# Side-chain replacements in a nanobody directed at nitrogen regulatory protein P-II

A helical glutamine, ringed by polar and nonpolar binder side chains, lay at the centre of the site on the target, nitrogen regulatory protein P-II from Spirochaetia. The binder was a 123-residue nanobody (VHH). All structures and binding effects were computed, not measured.

Target sequence: MNLLIISLLDLDYKEDVLLALQSAGIQTASVWDAQNLNRSLESEFSVFSGFFSGGDPHKDEKLIIFSHIKDKSEAKEFISNLEAGGVPLTKDDILNMYVVPASLVFSQETGLIE

Starting nanobody: EVQLLESGGGEVQPGGSLRLSCAASGFTFSDSYMSWYRQAPGKQREWVSTITIDGRSVYAESVKGRFTISRDNAKNTLYLQMSSLRAEDTAVYYCAKTDFNLRGGILTILPYWGQGTLVTVKP

Folding the sequences together gives this model.
């Protein structure tokens, strides 16, 4: 059992990520709102974050997506499908992805799994 | 109740063409992401193509350039135009409706499946 972690840096590609999760057979995920660390540090020094952001507020927002996957092949399919859909992963800062082995998992769906 | 009825399958020669249709009912078709999947004998079901609510299309690499997904929201119908068919395209093709549900930080991706239509590409 593995944990898939996606740090989505550019929310303009949120729909593409959802479609790639679907096409890779991933049915559930935890989704957290986050801030880009570099932009969050800049915003923390601003007394008027809405005023000084000055533009699209979604540029500062990021998503962290966590899902359980069986093996790396599902994560590789996710990346392949994003690229097939025209997402320029190697040219822009769109997302980072990590696959982490899970030695112990509990969920309502699976119960306790080692 | 979501209902999806595929049609248009059949036997075809290599290099030939077929057009699959999927009649949809029981939901607001124009508000749904729609997909085609296929399952070859002895293999797992695999994704073929998805069309978004606003008509953007994405394809699996194995069919890109040969298959075209489309929708007619007035007729509640999804299509797959298949061309340059190969033996490896032989499979049961399934229409799918996908719901993306995000509640309380949990994303759920719920596919609803049709019964399938068989496509056989002769050797």
């Amino acid at each position: 059992m593995n944990l898939l972690i996606i740090s989505l840096l550019d929310l303009d590609y949120k729909e593409d990520v959802l479609l790639a999760l679907q096409s890779a057979g991933i049915q559930t995920a935890s989704v957290w709102d986050a801030q880009n660390l570099n932009r969050s540090l800049e915003s923390e020094f601003s007394v008027f974050s809405g005023f000084f952001s000055g533009g699209d507020p979604h540029k500062d927002e990021k998503l962290i997506i966590f899902s359980h996957i069986k093996d790396k092949s599902e994560a590789k399919e996710f990346i392949s499908n994003l690229e097939a859909g025209g997402v320029p992963l190697t040219k822009d800062d769109i997302l980072n992805m990590y696959v982490v082995p899970a030695s112990l998992v509990f969920s309502q769906e699976t119960g306790l799994i080692e | 109740e979501v209902q999806l009825l595929e049609s248009g399958g059949g036997e075809v020669q290599p290099g030939g063409s077929l057009r699959l249709s999927c009649a949809a009912s029981g939901f607001t078709f124009s508000d749904s992401y729609m997909s085609w999947y296929r399952q070859a004998p002895g293999k797992q079901r695999e994704w073929v193509s998805t069309i978004t609510i606003d008509g953007r299309s994405v394809y699996a690499e194995s069919v890109k350039g040969r298959f075209t997904i489309s929708r007619d929201n007035a007729k509640n119908t999804l299509y797959l135009q298949m061309s340059s068919l190969r033996a490896e395209d032989t499979a049961v093709y399934y229409c799918a409706k996908t719901d993306f549900n995000l509640r309380g930080g949990i994303l759920t991706i719920l596919p609803y499946w049709g019964q399938g239509t068989l496509v056989t590409v002769k050797p």

Numbering is sequential along each chain and follows no antibody scheme. Binder S35, Y37 and T50 hydrogen-bonded to target Q22, while CDR3 paired its backbone with target Q27, A29 and V31, along a strand and the loop preceding it. Every replacement was in the binder. Each variant was built from and compared with the reference, the best design up to that point.

## T52I/F100M/L102I/I109V

In CDR2, T52 grazed target E15 and L19. In CDR3, F100 rested on target L18 and Q22, L102 on V31, and I109 on L21, Q22 and Q27. Together the replacements greatly impaired predicted binding. No reliable pose emerged, and the loss could not be assigned to one position.

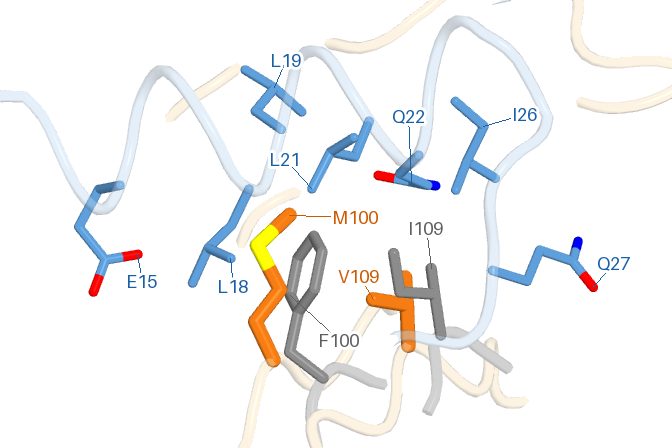
I109V and F100M near target L18, L21, Q22 and Q27, with old side chains gray, new ones orange and target residues blue. Dashes in these pictures mark polar contacts in a single prediction; only those that persist from model to model count as bonds in the text.

## F100V

This replacement changed only the aromatic residue covering target L18 and Q22. Modelled binding deteriorated sharply versus the reference. The variant could not be placed with confidence; valine was probably too short to cover the same helical surface.

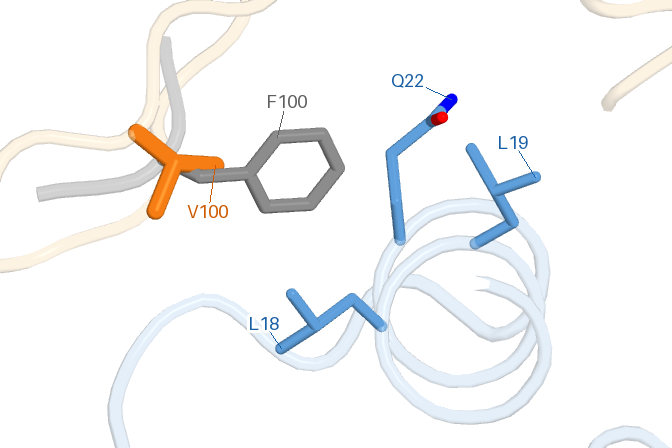
F100V laid onto the reference pose, beside target L18, L19 and Q22.

## Y33M/G105M/I106E/T108Q

Y33 in CDR1 hydrogen-bonded to target E15 and lay against L19. In CDR3, G105 paired with the target backbone at V31, I106 touched S30, and T108 skimmed Q27 and T28. The variant was expected to bind far less tightly than the reference. With no dependable pose, the effect of losing the tyrosine could not be separated from that of altering the loop.

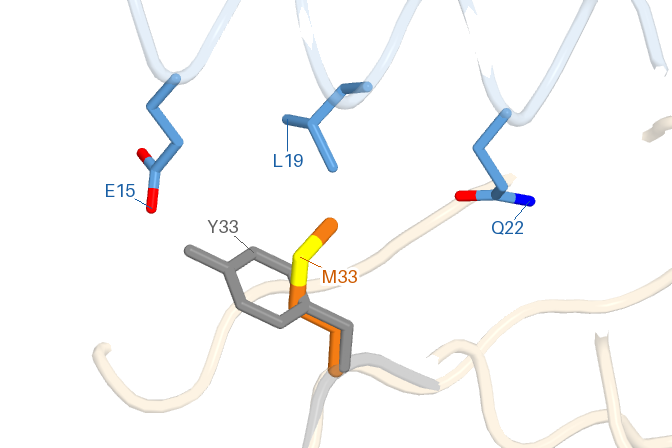
Y33M laid onto the reference pose, near target E15, L19 and Q22.

## S35N/R56H/V58T/T108L

S35 in CDR1 hydrogen-bonded to target Q22, and R56 in CDR2 formed salt bridges with target E15 and D16. Binder V58 and T108 made only glancing contact. Relative to the reference, predicted binding fell steeply, and the pose was uncertain. Histidine, shorter than arginine and mostly neutral, would be unlikely to keep the salt bridges, although it was not tested alone.

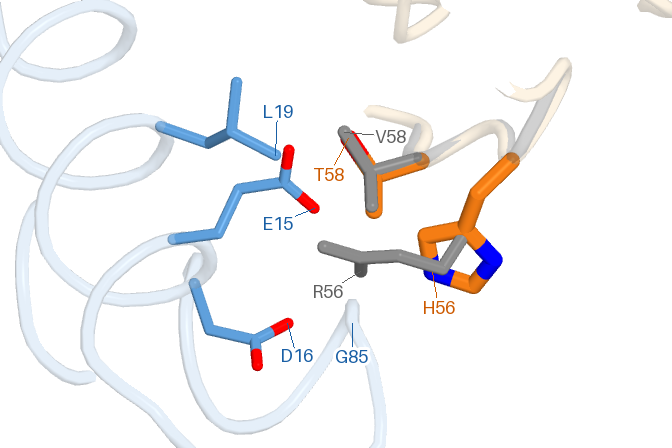
R56H and V58T laid onto the reference pose, with target E15, D16, L19 and G85.

## L102I/L107T/T108S/I109V

These CDR3 positions lined the target strand and adjoining helix: L102 touched target V31, L107 sat among L18, A29 and V31, T108 brushed Q27 and T28, and I109 met L21, Q22 and Q27. The combination severely weakened computed binding. No credible pose was found, but the smaller side chains at 107 and 109 may have left nonpolar surface uncovered.

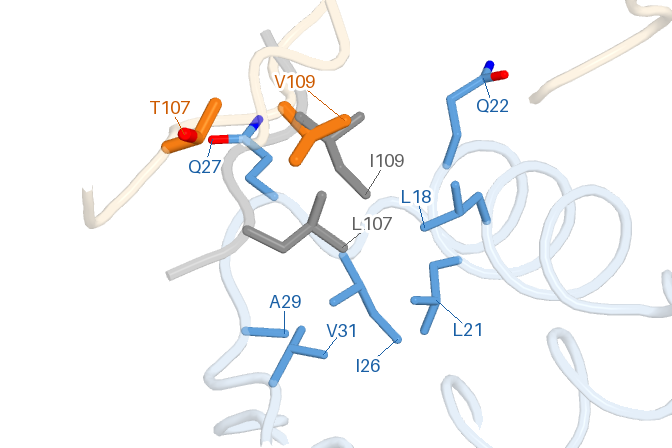
I109V and L107T laid onto the reference pose, near target L18, L21, A29 and V31.

## G105N

G105, having no side chain, engaged target V31 through a backbone hydrogen bond alone. With asparagine there, predicted binding improved greatly over the reference.

N105 kept that bond, added a side-chain hydrogen bond to the V31 backbone and lay against target W32. These gains apparently outweighed the lost contact between binder L102 and target V31. A short amide is well suited to the exposed backbone groups of a strand. G105N was carried forward as the reference.

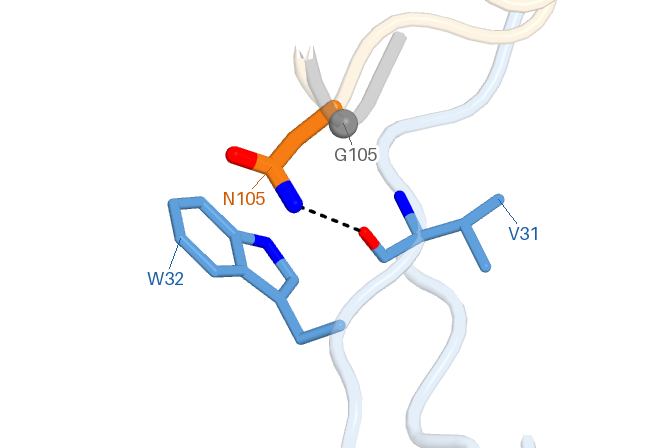
G105N beside target V31 and W32.

## S35R/T50F/R56K/I109W

S35 and the CDR2 residue T50 hydrogen-bonded to target Q22, R56 paired with target E15 and D16, and I109 contacted L21, Q22 and Q27. This variant was predicted to bind much more weakly than the new reference. It had no trustworthy pose, possibly because the bulky replacements crowded Q22.

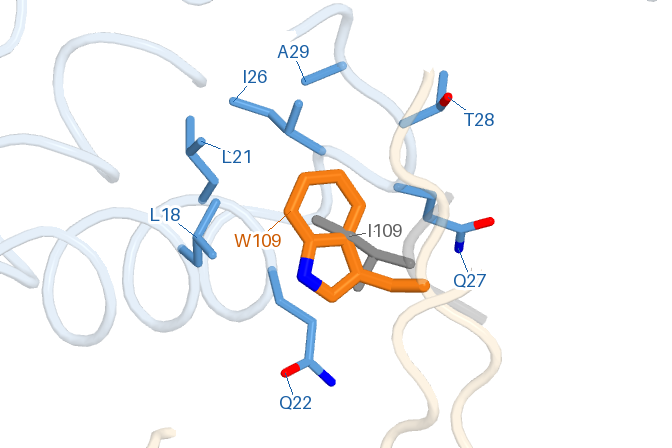
I109W among target L21, Q22, I26 and Q27.

## T50Q/F100N/I106H/L107V

T50 bonded to target Q22, F100 covered L18 and Q22, I106 touched S30, and L107 contacted L18, A29 and V31. Against the reference, modelled binding deteriorated greatly.

The pose shifted. Q50 lay on target L19, the N100 backbone bonded to target K14, and H106 bonded to target A29, S30 and E109. V107 retained only its backbone bond to A29. Binder Y33 lost its hydrogen bond to E15, and positions 35, 37 and 50 lost theirs to Q22. The new polar contacts seemingly could not make up for the original network and packing.

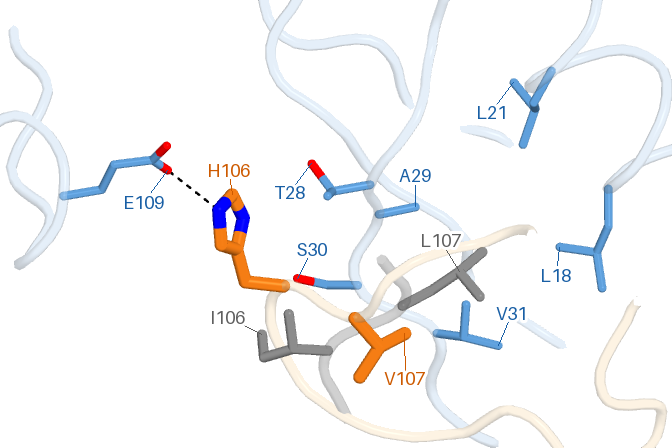
L107V and I106H near target L18, A29, S30, V31 and E109.

## D54S

D54 in CDR2 placed a negative charge near the acidic target residue E15. Its replacement left predicted binding essentially unmoved. Serine removed the like-charge pairing but made no stable contact, suggesting that the repulsion had cost little. The reference retained D54.

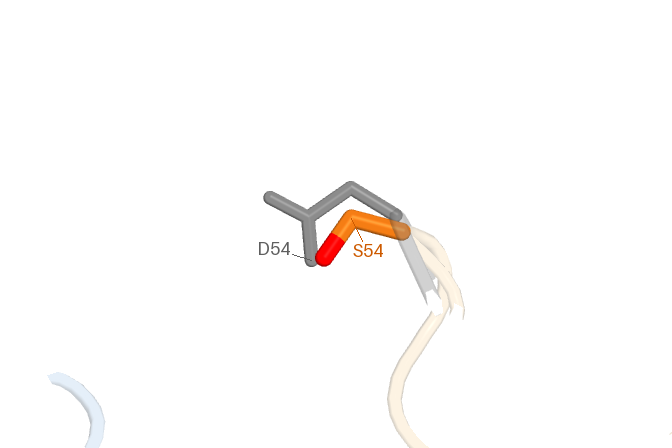
D54S, with no target residue close enough to be drawn.

## L107I

L107 lay against target L18, A29 and V31, spanning helix and strand. With its isomer in place, computed binding declined versus the reference. I107 preserved the contacts with L18 and A29, including the backbone bond, but no longer reached V31. Shape therefore appeared to matter here as well as hydrophobicity.

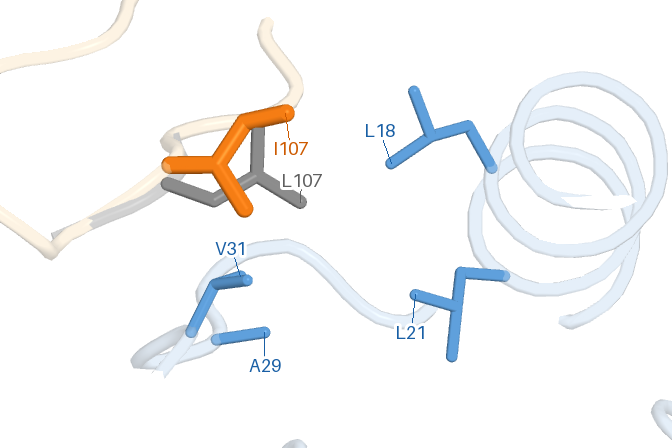
L107I with target L18, L21, A29 and V31.

## Y33F/R56Y/F100M/I109K

Y33 and R56 made polar contacts with target E15, R56 also with D16, while F100 and I109 flanked target Q22. The variant was expected to bind far less tightly than the reference, and its placement was unresolved. Plausible causes included the loss of partners for the acidic residues and the arrival of a charge beside target L21.

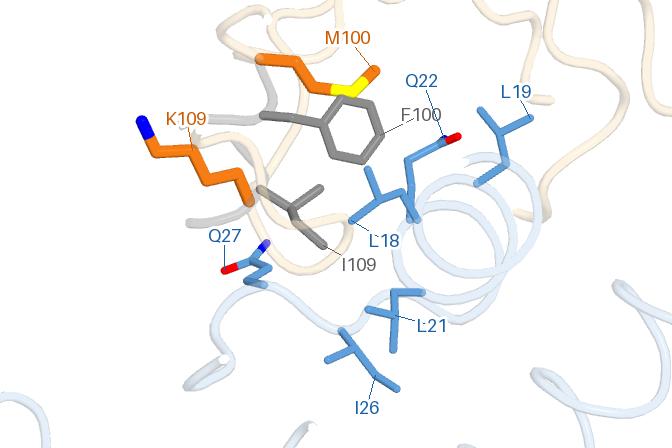
I109K and F100M laid onto the reference pose, near target L18, L21, Q22 and Q27.

## F100V in the G105N background

F100, still resting on target L18 and Q22, was again replaced by valine. Relative to the reference, predicted binding dropped sharply. This time a pose was obtained: V100 touched L18 but not Q22, and binder T50 lost its hydrogen bond to Q22. New contacts from binder T98 to Q22 and from I109 to L18 apparently did not compensate for the missing ring.

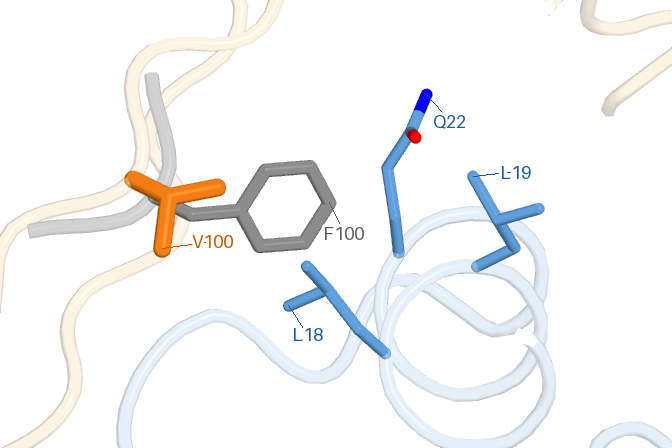
F100V beside target L18, L19 and Q22.

## N105M

N105 bonded to the backbone of target V31 and leaned on W32. Methionine greatly impaired modelled binding and yielded no reliable pose. It cannot reproduce the amide's hydrogen bonding, but glycine had supported a pose without that, so the longer side chain may also have fitted poorly.

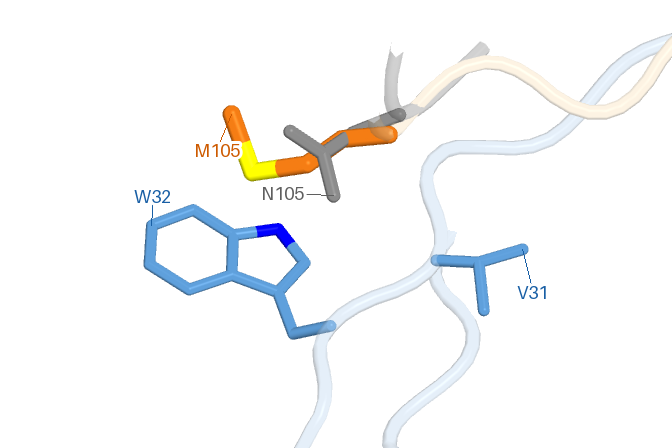
N105M beside target V31 and W32.

## F100T

A small polar residue replaced the ring over target L18 and Q22. Predicted binding deteriorated heavily versus the reference, with no well-defined pose. As with valine, a short, β-branched side chain seemed unable to stand in for the broad face of phenylalanine.

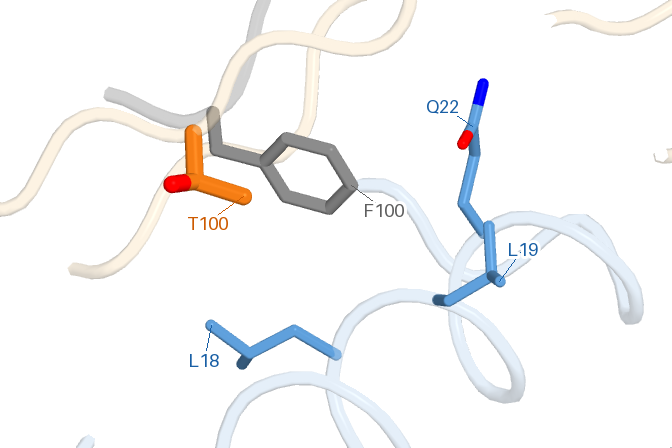
F100T near target L18, L19 and Q22.

## I109M

I109 contacted target L21, Q22 and Q27 and paired with the Q27 backbone. Taken alone, I109M was predicted to make binding much weaker.

M109 kept those contacts and reached further, to target I26 and T28, and other binder residues also gained packing. However, binder S35 and T50 lost their hydrogen bonds to Q22. The longer side chain may have disturbed the arrangement around this glutamine, at a cost that extra contacts did not repay.

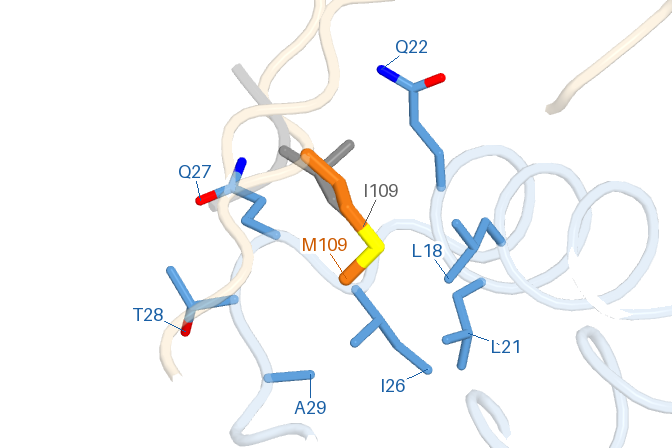
I109M among target L21, Q22, I26, Q27 and T28.

## R56W/F100L/L107H/I109Y

R56 supplied the salt bridges to target E15 and D16, while F100, L107 and I109 covered the surface around target L18, L21 and Q22. Compared with the reference, computed binding was far poorer. No convincing pose was available, so lost charge pairing and disrupted packing remained only possible explanations.

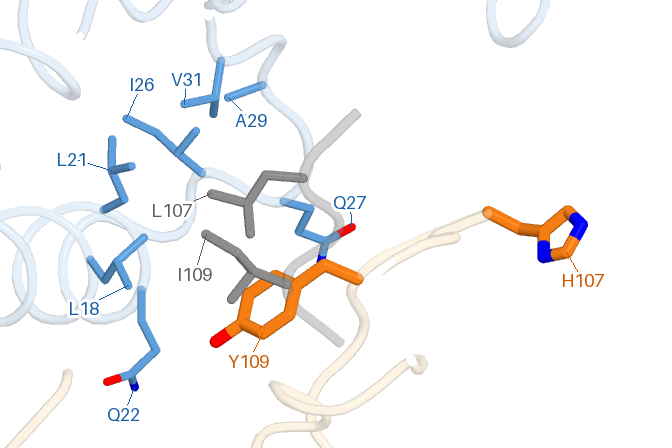
L107H and I109Y laid onto the reference pose, near target L18, L21, Q22 and V31.

## D54S/T98I/L110K/P111A

D54 lay near target E15. In CDR3, T98 rested on target Q22, L110 had no lasting contact, and P111 grazed target Q27. The combination improved predicted binding and became the reference.

I98 remained against Q22, whereas S54, K110 and A111 made no persistent target contact. Isoleucine may have packed better, or the loop's conformational preferences may have changed, but the contacts did not explain the gain. D54S alone had been neutral, and none of the others was tested separately.

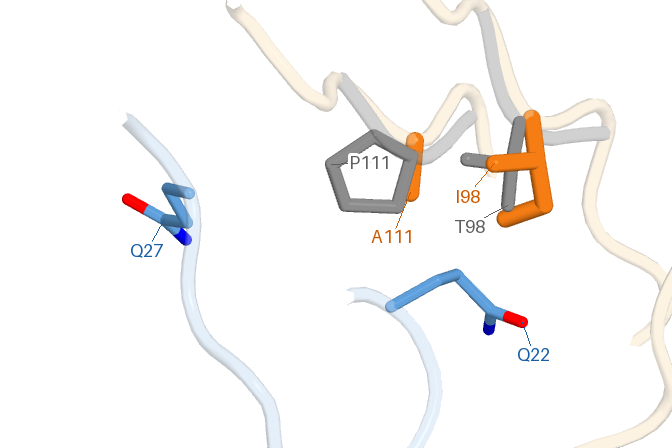
T98I and P111A with target Q22 and Q27.

## The resulting design and what the predictions favored

The best design overall carried D54S/T98I/G105N/L110K/P111A. Its interface was modelled with confidence, and its predicted binding was far better than that of the starting nanobody.

Final nanobody: EVQLLESGGGEVQPGGSLRLSCAASGFTFSDSYMSWYRQAPGKQREWVSTITISGRSVYAESVKGRFTISRDNAKNTLYLQMSSLRAEDTAVYYCAKIDFNLRGNILTIKAYWGQGTLVTVKP

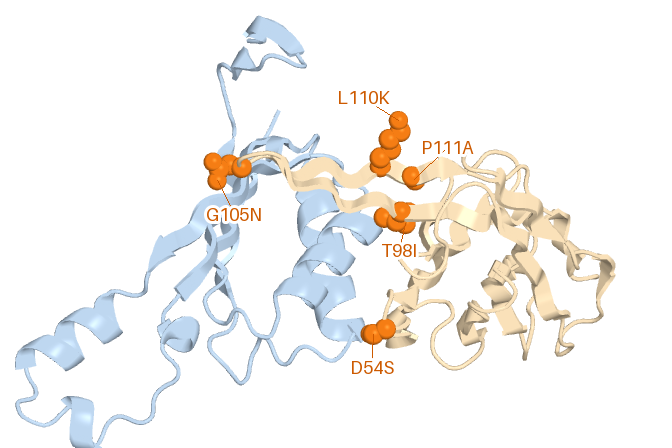
The final complex, with the target pale blue, the binder pale orange and side chains that differ from the start as orange spheres.

The predictions favored a binder that surrounded target Q22 with hydroxyl groups, from Y37 and T50, and with closely fitting nonpolar side chains. Single replacements supported a broad aromatic ring at binder position 100, leucine over isoleucine at 107, and isoleucine over methionine at 109. Along the target strand and its preceding loop, the favored designs kept backbone pairing through positions 105, 107 and 109, with asparagine at 105 to engage target V31 and W32.

They also retained Y33 and the positively charged R56 opposite the target's acidic E15 and D16 patch, although these positions were changed only in combinations. Framework residues W47, against target S23 and N81, and K64, bonded to the target A84 backbone, were never varied, nor was Y37.

The predictions argued against short side chains at 100, methionine at 105 or 109 and, less directly, added bulk or charge around target Q22. Variants that gained contacts while losing the hydrogen bond from position 50 to Q22 were consistently predicted to bind much more weakly.